User: The target is a DRBM domain-containing protein from Agaricomycetes fungi, possibly just one domain of it, and the binder is an antibody Fv.

Target sequence: MSQPSGYKMELNNYLQIRFRSTASLSWVYERVGPDHALQWTAIAYINNIEYGRGTNSQKGAAAEIAAYQTLVALSTSTS

Starting design: VH: EVQLVESGGGLVKPGGSLKLSCAASGFTFSSYWMSWVRQTPEKRLEWVAMIKQDGSEKYYPDSVKGRFTISRDNAKNTLYLQMSSLRSEDTAMYYCARNKEPQGFDYWGQGTLVTVSS VL: DIQMTQSPASQSASLGESVTITCLASQTVFSFLAWYQQKPGKSPQLLIYAKDLLEDGVPSRFSGSGSGTKFSFKISSLQAEDFVSYYCQQNLQNRATFGGGTKLEIK

Predicted structure:
Amino acid sequence: MSQPSGYKMELNNYLQIRFRSTASLSWVYERVGPDHALQWTAIAYINNIEYGRGTNSQKGAAAEIAAYQTLVALSTSTS
Amino acid sequence: EVQLVESGGGLVKPGGSLKLSCAASGFTFSSYWMSWVRQTPEKRLEWVAMIKQDGSEKYYPDSVKGRFTISRDNAKNTLYLQMSSLRSEDTAMYYCARNKEPQGFDYWGQGTLVTVSS
Amino acid sequence: DIQMTQSPASQSASLGESVTITCLASQTVFSFLAWYQQKPGKSPQLLIYAKDLLEDGVPSRFSGSGSGTKFSFKISSLQAEDFVSYYCQQNLQNRATFGGGTKLEIK
């Protein structure tokens, strides 16, 4: 509450810094598992290449995991 | 020309209160997050408060949370820091700083000195 | 909170030499690291943001590198005005922390 956590926001910040746009980023969300134990998988793509994915019972949390992975990949691959 | 001018510093006793002001000019103040950053006598830099453009979100480190309150008046282009329950370790030069989107502090004032001493 | 460990605390060098200053973060800050210069009696001045992007007007002899938890700041061909203090800073998730600083002194 007093300290928000937002790796999606930080991913958007990264893309704005480096490319002045978030247009390269796209999201895919998939539901997985049986109805009574449904999970969400979020997948982040940069220029249609998968950079991160996350799975969680909460859709937003799945996206946060994917955003974290994407940030790691982008940060370690920069020149 | 971007300018940030702090005022309101001075000598205060432990447990006391003080309100700092920062007058901003040379930019659209309401378009920027703003921060207070202090520098201790040991030259350590410590961020102490951050506020969103419209004032709706405020952030503090644990060391000052509950004792310091950041606020802004966009009509007057002024940033404030209300300090209460002051301690000797709060003695520092207090800087008003403009947040650079999305990272860093790109403009700083000259600072206002706060001394907390019995 | 993310702790930033900056080394060395002080460094001596001669004009024209190169120096490197290091910051270690207690957890990944990805690319969100800034470097500041502070001259005596003045407020800090932003030099580098996002680990390696130079602020407008900053000479190209200043550079940054690194990622994750380890970051470096390099000054090539030291000039007299460069013998001042430097600080790193991370700002992940709206919570800024600074390194302890490095004072650069002329031999």
């Amino acid at each position: 509450m007093s300290q928000p956590s937002g790796y999606k926001m930080e991913l958007n910040n990264y893309l704005q810094i480096r490319f002045r746009s978030t247009a390269s980023l796209s999201w895919v969300y998939e539901r997985v598992g049986p109805d009574h134990a449904l999970q969400w998988t979020a997948i982040a793509y940069i220029n249609n290449i998968e950079y991160g994915r996350g799975t969680n019972s909460q859709k937003g949390a799945a996206a946060e995991i994917a955003a974290y992975q994407t940030l790691v990949a982008l940060s370690t691959s920069t020149s | 020309e971007v300018q940030l001018v702090e005022s309101g510093g001075g000598l205060v006793k432990p447990g006391g209160s003080l309100k700092l002001s920062c007058a901003a000019s040379g930019f659209t103040f309401s378009s920027y997050w703003m921060s207070w950053v202090r520098q201790t006598p040991e030259k350590r830099l410590e961020w102490v408060a951050m506020i969103k453009q419209d004032g709706s979100e405020k952030y503090y480190p644990d060391s000052v949370k509950g004792r310091f309150t950041i606020s802004r008046d966009n009509a007057k282009n002024t940033l404030y820091l209300q300090m209460s329950s002051l301690r000797s370790e709060d003695t520092a030069m207090y800087y008003c700083a403009r947040n650079k989107e999305p990272q860093g502090f790109d403009y700083w004032g000259q600072g206002t000195l706060v001394t907390v001493s019995s | 909170d993310i702790q930033m460990t900056q080394s060395p605390a002080s460094q001596s060098a001669s004009l024209g030499e190169s120096v490197t200053i290091t910051c270690l973060a207690s957890q990944t800050v990805f690319s969100f690291l800034a470097w500041y210069q502070q001259k005596p009696g003045k407020s800090p001045q932003l030099l580098i943001y996002a680990k390696d992007l130079l602020e407008d007007g900053v000479p190209s002899r200043f550079s940054g590198s690194g990622s994750g938890t380890k970051f470096s700041f390099k000054i090539s061909s030291l000039q007299a005005e460069d013998f001042v203090s430097y600080y790193c800073q991370q700002n992940l998730q709206n919570r800024a922390t600074f390194g302890g600083g490095t004072k650069l002194e002329i031999k």

What is the site like?

Advisor: It is mostly helical, spanning target Ser5 to Arg18 and Tyr68 to Thr78, with numbering sequential along each chain. Every structure and outcome here is computed, not measured.

User: The first trial is light-chain Asp52Glu/Leu92Trp/Arg95Lys. The starting design has no reliable pose, so the old contacts are unknown. Is this a predicted upgrade or downgrade?

Advisor: A downgrade. The variant has no reliable pose either, so contacts cannot explain it.

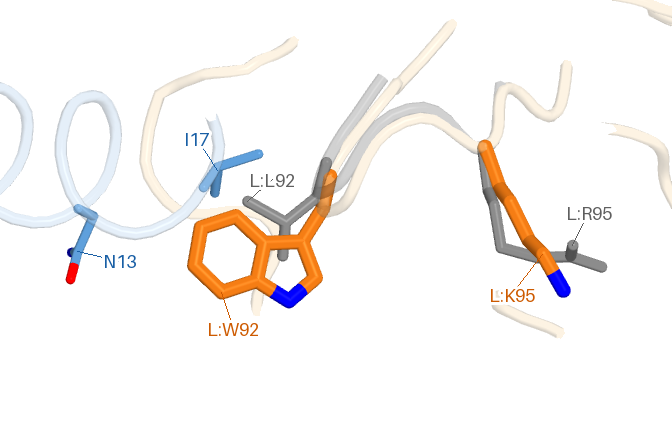
Light-chain Leu92Trp/Arg95Lys near target Asn13 and Ile17, with the old binder laid onto the new pose (old side chains gray, new orange, target blue). Each close-up shows one of several predicted models, with close polar atoms joined by dashes; only those that persist from model to model count as bonds in the text.

User: Does light-chain Thr28Ser/Phe30Tyr/Phe32Trp, in CDR-L1, gain or lose predicted affinity against the start?

Advisor: It loses affinity. The pose remains uncertain, and no single swap can be blamed.

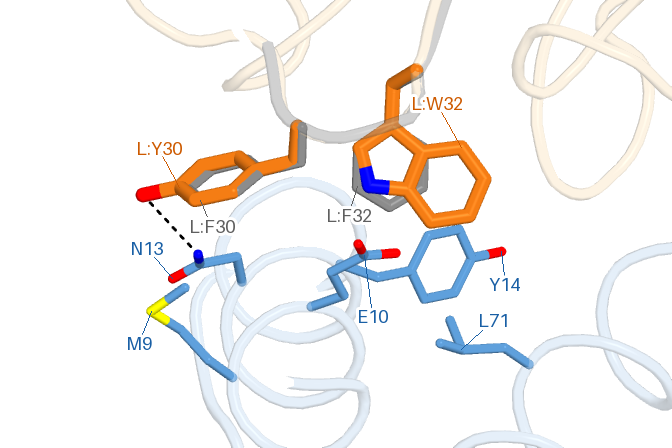
Light-chain Phe30Tyr/Phe32Trp near target Glu10, Tyr14 and Leu71, with the old binder laid onto the new pose.

User: Is heavy-chain Pro102Asp/light-chain Gln93Leu, in the two CDR3 loops, a predicted downgrade from the start?

Advisor: No, an upgrade, and both swaps carry forward. A credible pose appears. Asp102 hydrogen-bonds to target Asn13 and, through its backbone, Gln3, and touches Pro4, though it sits near the like-charged Glu10. Leu93 rests against target Gly6 and Tyr7, its backbone bonding to Glu10. Polar anchoring and nonpolar packing may both help.

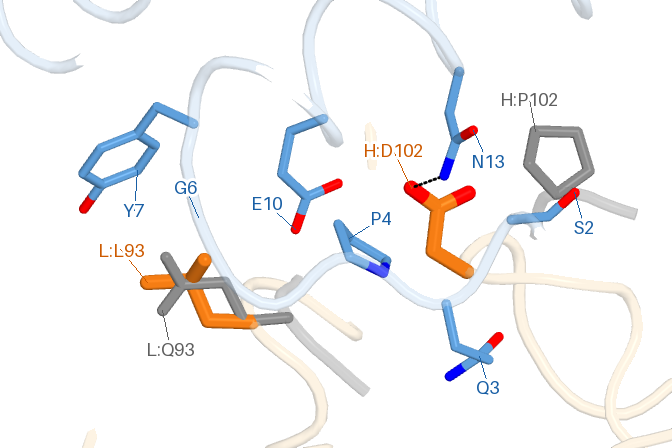
Light-chain Gln93Leu/heavy-chain Pro102Asp near target Gln3, Tyr7, Glu10 and Asn13.

User: Light-chain Asp52, in CDR-L2, now forms a salt bridge with target Arg18. Is Asp52Glu alone a modelled upgrade or downgrade?

Advisor: A downgrade. The bridge survives, so the contacts leave this unexplained. Perhaps the longer side chain fits less comfortably.

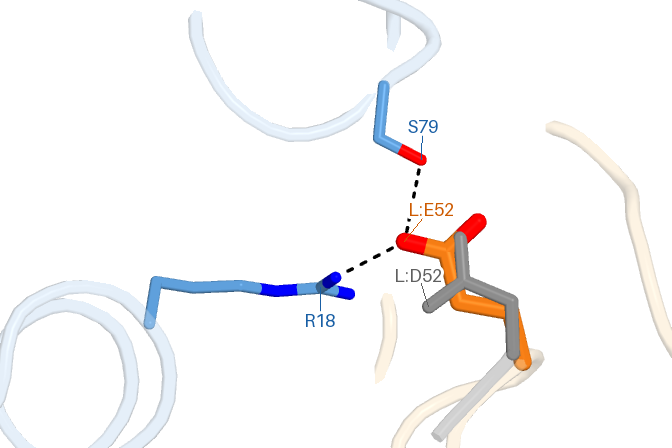
Light-chain Asp52Glu near target Arg18 and Ser79.

User: Light-chain Arg95, in CDR-L3, makes no lasting target contact. Does Arg95Lys gain or lose predicted affinity?

Advisor: Neither, and it is not kept. Lysine preserves the charge and also stays clear of the target.

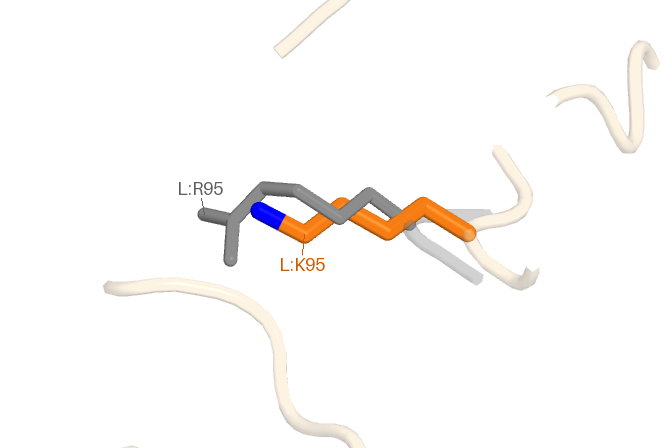
Light-chain Arg95Lys, with no target residue close enough to draw.

User: Light-chain Leu53, in CDR-L2, leans on target Arg18. Is Leu53Arg a computed downgrade?

Advisor: Yes, and the pose becomes uncertain. A positive charge beside Arg18 plausibly repels it.

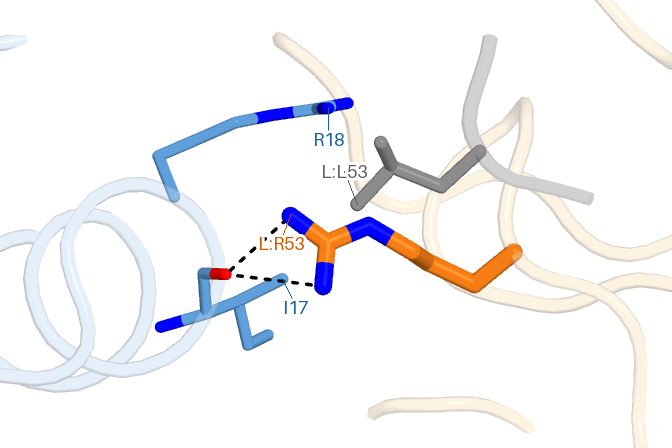
Light-chain Leu53Arg near target Ile17 and Arg18.

User: Heavy-chain Glu101, in CDR-H3, grazes target Ser2, Gln3 and Ile17, while light-chain Asp52 pairs with Arg18. Is Glu101Gln/Asp52Ser a predicted upgrade or downgrade?

Advisor: A large downgrade, with no dependable pose. Serine cannot form the salt bridge, a possible cause, but two negative charges disappear together.

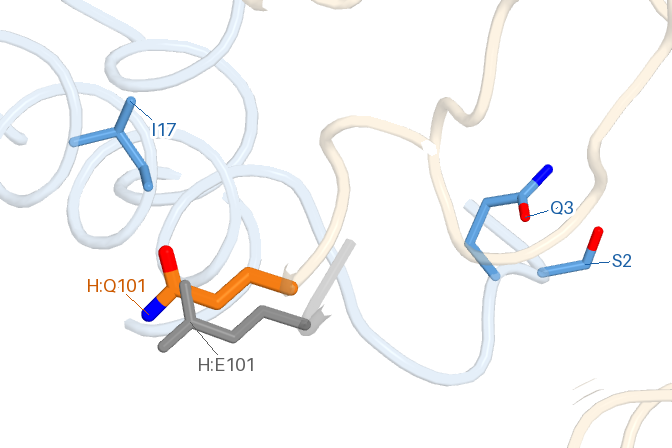
Heavy-chain Glu101Gln near target Ser2, Gln3 and Ile17.

User: Light-chain Asn94, in CDR-L3, hydrogen-bonds to target Gln3 and the Pro4 backbone. Does Asn94Gly gain or lose expected affinity?

Advisor: Neither, so asparagine stays. Glycine only brushes target Glu10, and light-chain Thr28 leaves target Tyr68. The lost bonds seem to be worth little, perhaps because the target's N-terminus is flexible.

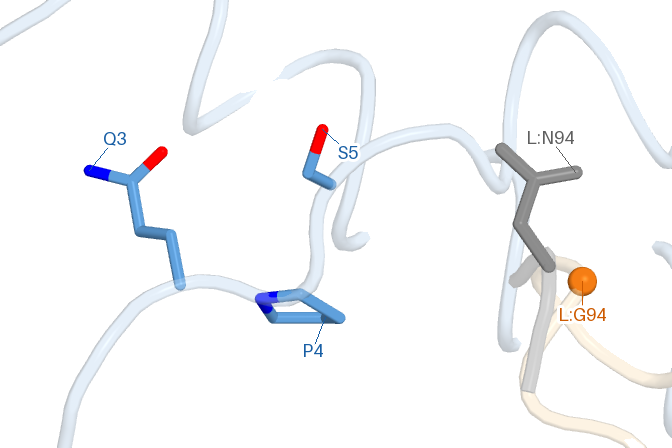
Light-chain Asn94Gly near target Gln3, Pro4 and Ser5.

User: Next is heavy-chain Glu101Leu/Gln103Phe with light-chain Leu92Phe. Glu101 makes only glancing contacts, Gln103 touches target Ile17, and Leu92 touches target Glu10. Is this a predicted downgrade?

Advisor: Yes. Leu101 and Phe103 both reach target Asn13 and Ile17, Phe103 also meets Tyr14, and Phe92 touches Tyr7 and Glu10. However, light-chain Thr28 loses target Tyr68 and light-chain Phe30 loses target Tyr7. The added bulk may displace CDR-L1.

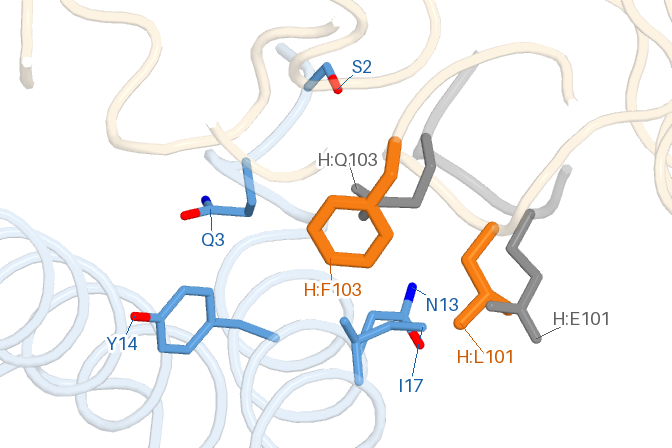
Heavy-chain Glu101Leu/Gln103Phe near target Asn13, Tyr14 and Ile17.

User: Is heavy-chain Gln103Phe alone, at that Ile17 contact, a modelled upgrade or downgrade?

Advisor: Neither, a sideways move that is not kept. The ring covers target Asn13 and Ile17, and light-chain Ser67 gains contact with target Ser75, including a hydrogen bond to its backbone. Heavy-chain Asp102 stops packing against Asn13, so the changes may cancel.

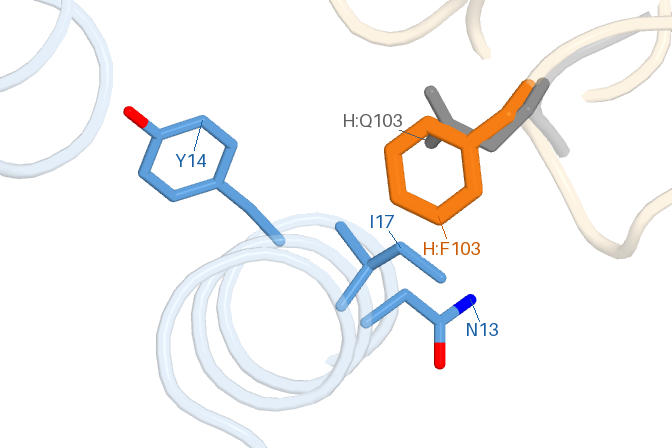
Heavy-chain Gln103Phe near target Asn13, Tyr14 and Ile17.

User: Consider heavy-chain Trp33Tyr/Glu101Leu with light-chain Asp52Pro. Trp33, in CDR-H1, touches target Gln3, Glu101 skims the surface, and Asp52 bridges to target Arg18. Does predicted affinity rise or fall?

Advisor: It falls. Leu101 meets target Asn13, Gln16 and Ile17, but Tyr33 and Pro52 hold no stable contact. The missing salt bridge is one suspect, though every variant replacing Glu101 has also done worse.

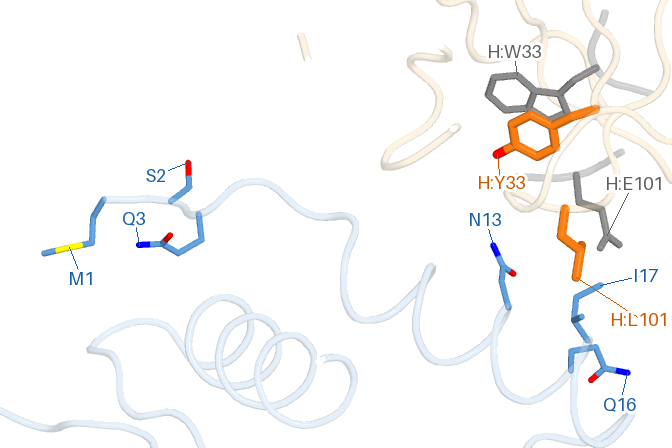
Heavy-chain Glu101Leu/Trp33Tyr near target Gln3, Asn13, Gln16 and Ile17.

User: Now take heavy-chain Gln103Phe with light-chain Ser31Phe/Arg95Lys. Gln103 touches target Ile17, Ser31 in CDR-L1 touches target Tyr14, and Arg95 has no steady partner. Is this a computed downgrade?

Advisor: No, an upgrade, and all three carry forward. Phe31 spans target Tyr14, Leu71, Leu74 and Ser75, Phe103 covers Asn13 and Ile17, and Lys95 remains free. On the light chain, Leu53 gains target Ile17 and Ser67 gains Ser75, while Thr28 loses Tyr68. The other two swaps are neutral singly, which suggests that Phe31 helps by covering a hydrophobic patch, but the gain could need the combination.

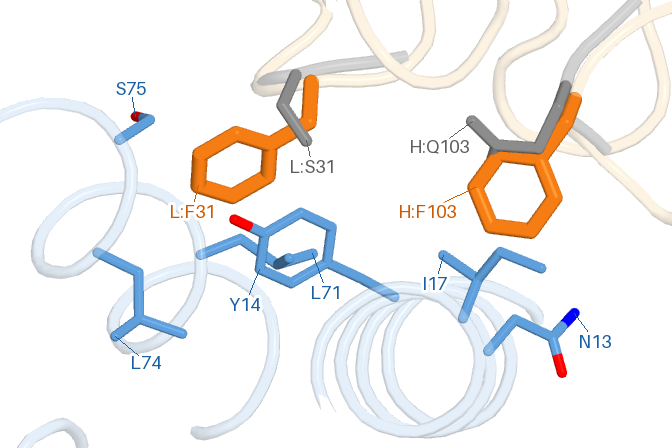
Light-chain Ser31Phe/heavy-chain Gln103Phe near target Tyr14, Ile17, Leu71 and Leu74.

User: In the best design so far, heavy-chain Trp33 no longer holds a target contact. Is Trp33Thr a predicted upgrade or downgrade?

Advisor: An upgrade, and it is kept. Threonine makes no steady contact either, but heavy-chain Met50 and Lys52 reach target Pro4, and heavy-chain Tyr59 reaches Gln3. Light-chain Ser67 stops packing against target Ser75. Removing the large ring may let neighboring residues approach.

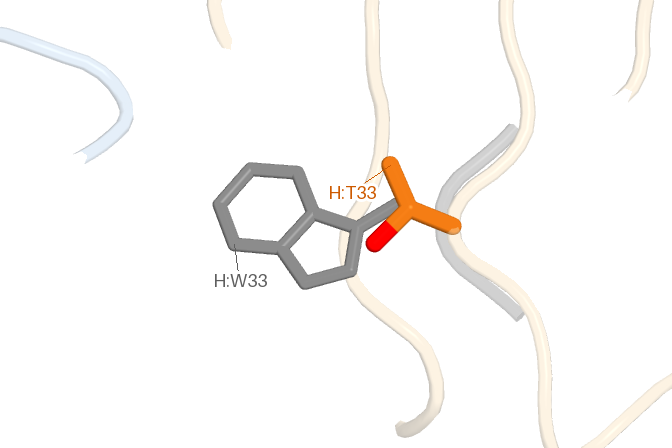
Heavy-chain Trp33Thr, with no target residue close enough to draw.

User: On the light chain, Phe30 lies against target Tyr7, Tyr68, Leu71, Val72 and Ser75, the Ala50 backbone bonds to target Arg18, and Lys95 now touches target Pro4. Does Phe30Asp/Ala50Leu/Lys95Ser gain or lose expected affinity?

Advisor: It loses a great deal, and no trustworthy pose remains. Putting a charge on that hydrophobic patch is probably costly, although the other swaps may contribute.

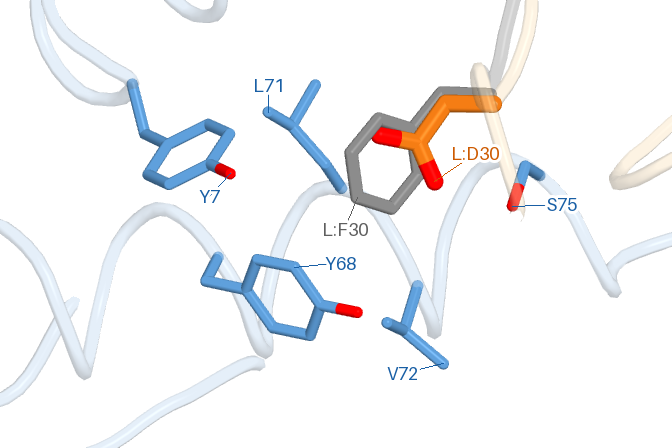
Light-chain Phe30Asp near target Tyr7, Tyr68, Leu71 and Val72, with the variant laid onto the earlier design's pose.

User: Light-chain Lys51, in CDR-L2, just brushes target Arg18. Is Lys51His a predicted downgrade?

Advisor: No, an upgrade, and it is kept. Histidine lightly touches target Tyr14 and Arg18, and light-chain Ser67 settles against target Ser75 again. Being mostly neutral, histidine may ease repulsion with Arg18. Heavy-chain Met50, Lys52 and Tyr59 lose their new contacts, so those appear dispensable.

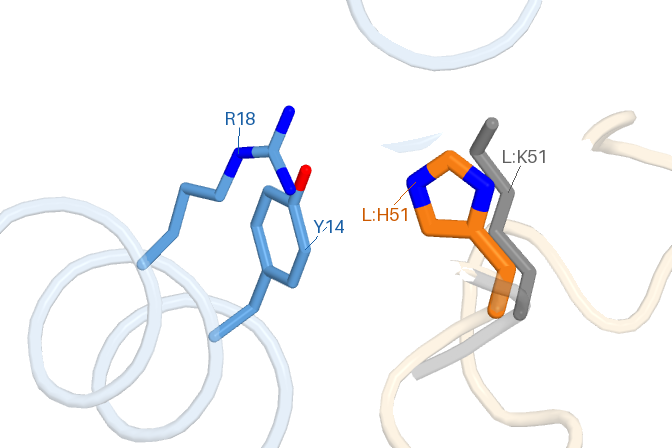
Light-chain Lys51His near target Tyr14 and Arg18.

User: Which design is best overall?

Advisor: That last variant, which has a confidently modelled interface and is predicted to bind far better than the start. It carries heavy-chain Trp33Thr/Pro102Asp/Gln103Phe and light-chain Ser31Phe/Lys51His/Gln93Leu/Arg95Lys.

Final design: VH: EVQLVESGGGLVKPGGSLKLSCAASGFTFSSYTMSWVRQTPEKRLEWVAMIKQDGSEKYYPDSVKGRFTISRDNAKNTLYLQMSSLRSEDTAMYYCARNKEDFGFDYWGQGTLVTVSS VL: DIQMTQSPASQSASLGESVTITCLASQTVFFFLAWYQQKPGKSPQLLIYAHDLLEDGVPSRFSGSGSGTKFSFKISSLQAEDFVSYYCQQNLLNKATFGGGTKLEIK

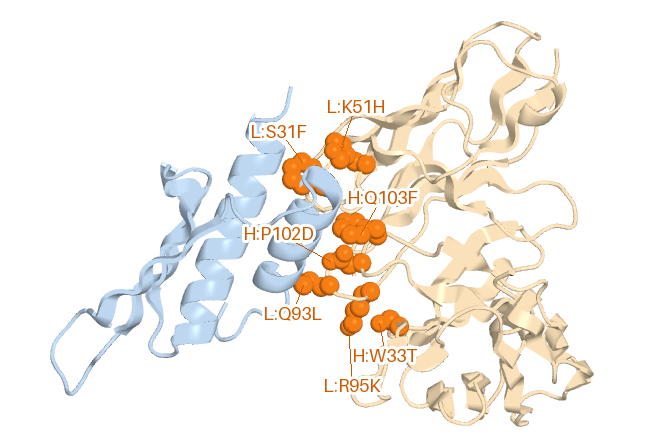
The final complex, with the target pale blue, the binder pale orange and side chains that differ from the start as orange spheres.

User: What does this target want from a binder?

Advisor: The predictions favor aromatic rings at light-chain 30, 31 and 32, covering target Tyr7, Tyr14 and the patch from Tyr68 to Ser75, with light-chain Leu93 beside target Gly6 and Tyr7. Target Ile17 takes hydrophobic cover from heavy-chain Phe103 and light-chain Tyr49 and Leu53. The polar anchors are heavy-chain Asp102 on target Asn13, light-chain Ser67 on target Ser75, and light-chain Asp52 on target Arg18, where aspartate does better than glutamate. Heavy-chain 33 favors the smaller threonine over tryptophan.

The predictions disfavor positive charge at light-chain 51 or 53, near target Arg18. Less certainly, since these swaps come only in groups, they warn against removing the acid at light-chain 52, replacing heavy-chain Glu101, or putting a charge at light-chain 30.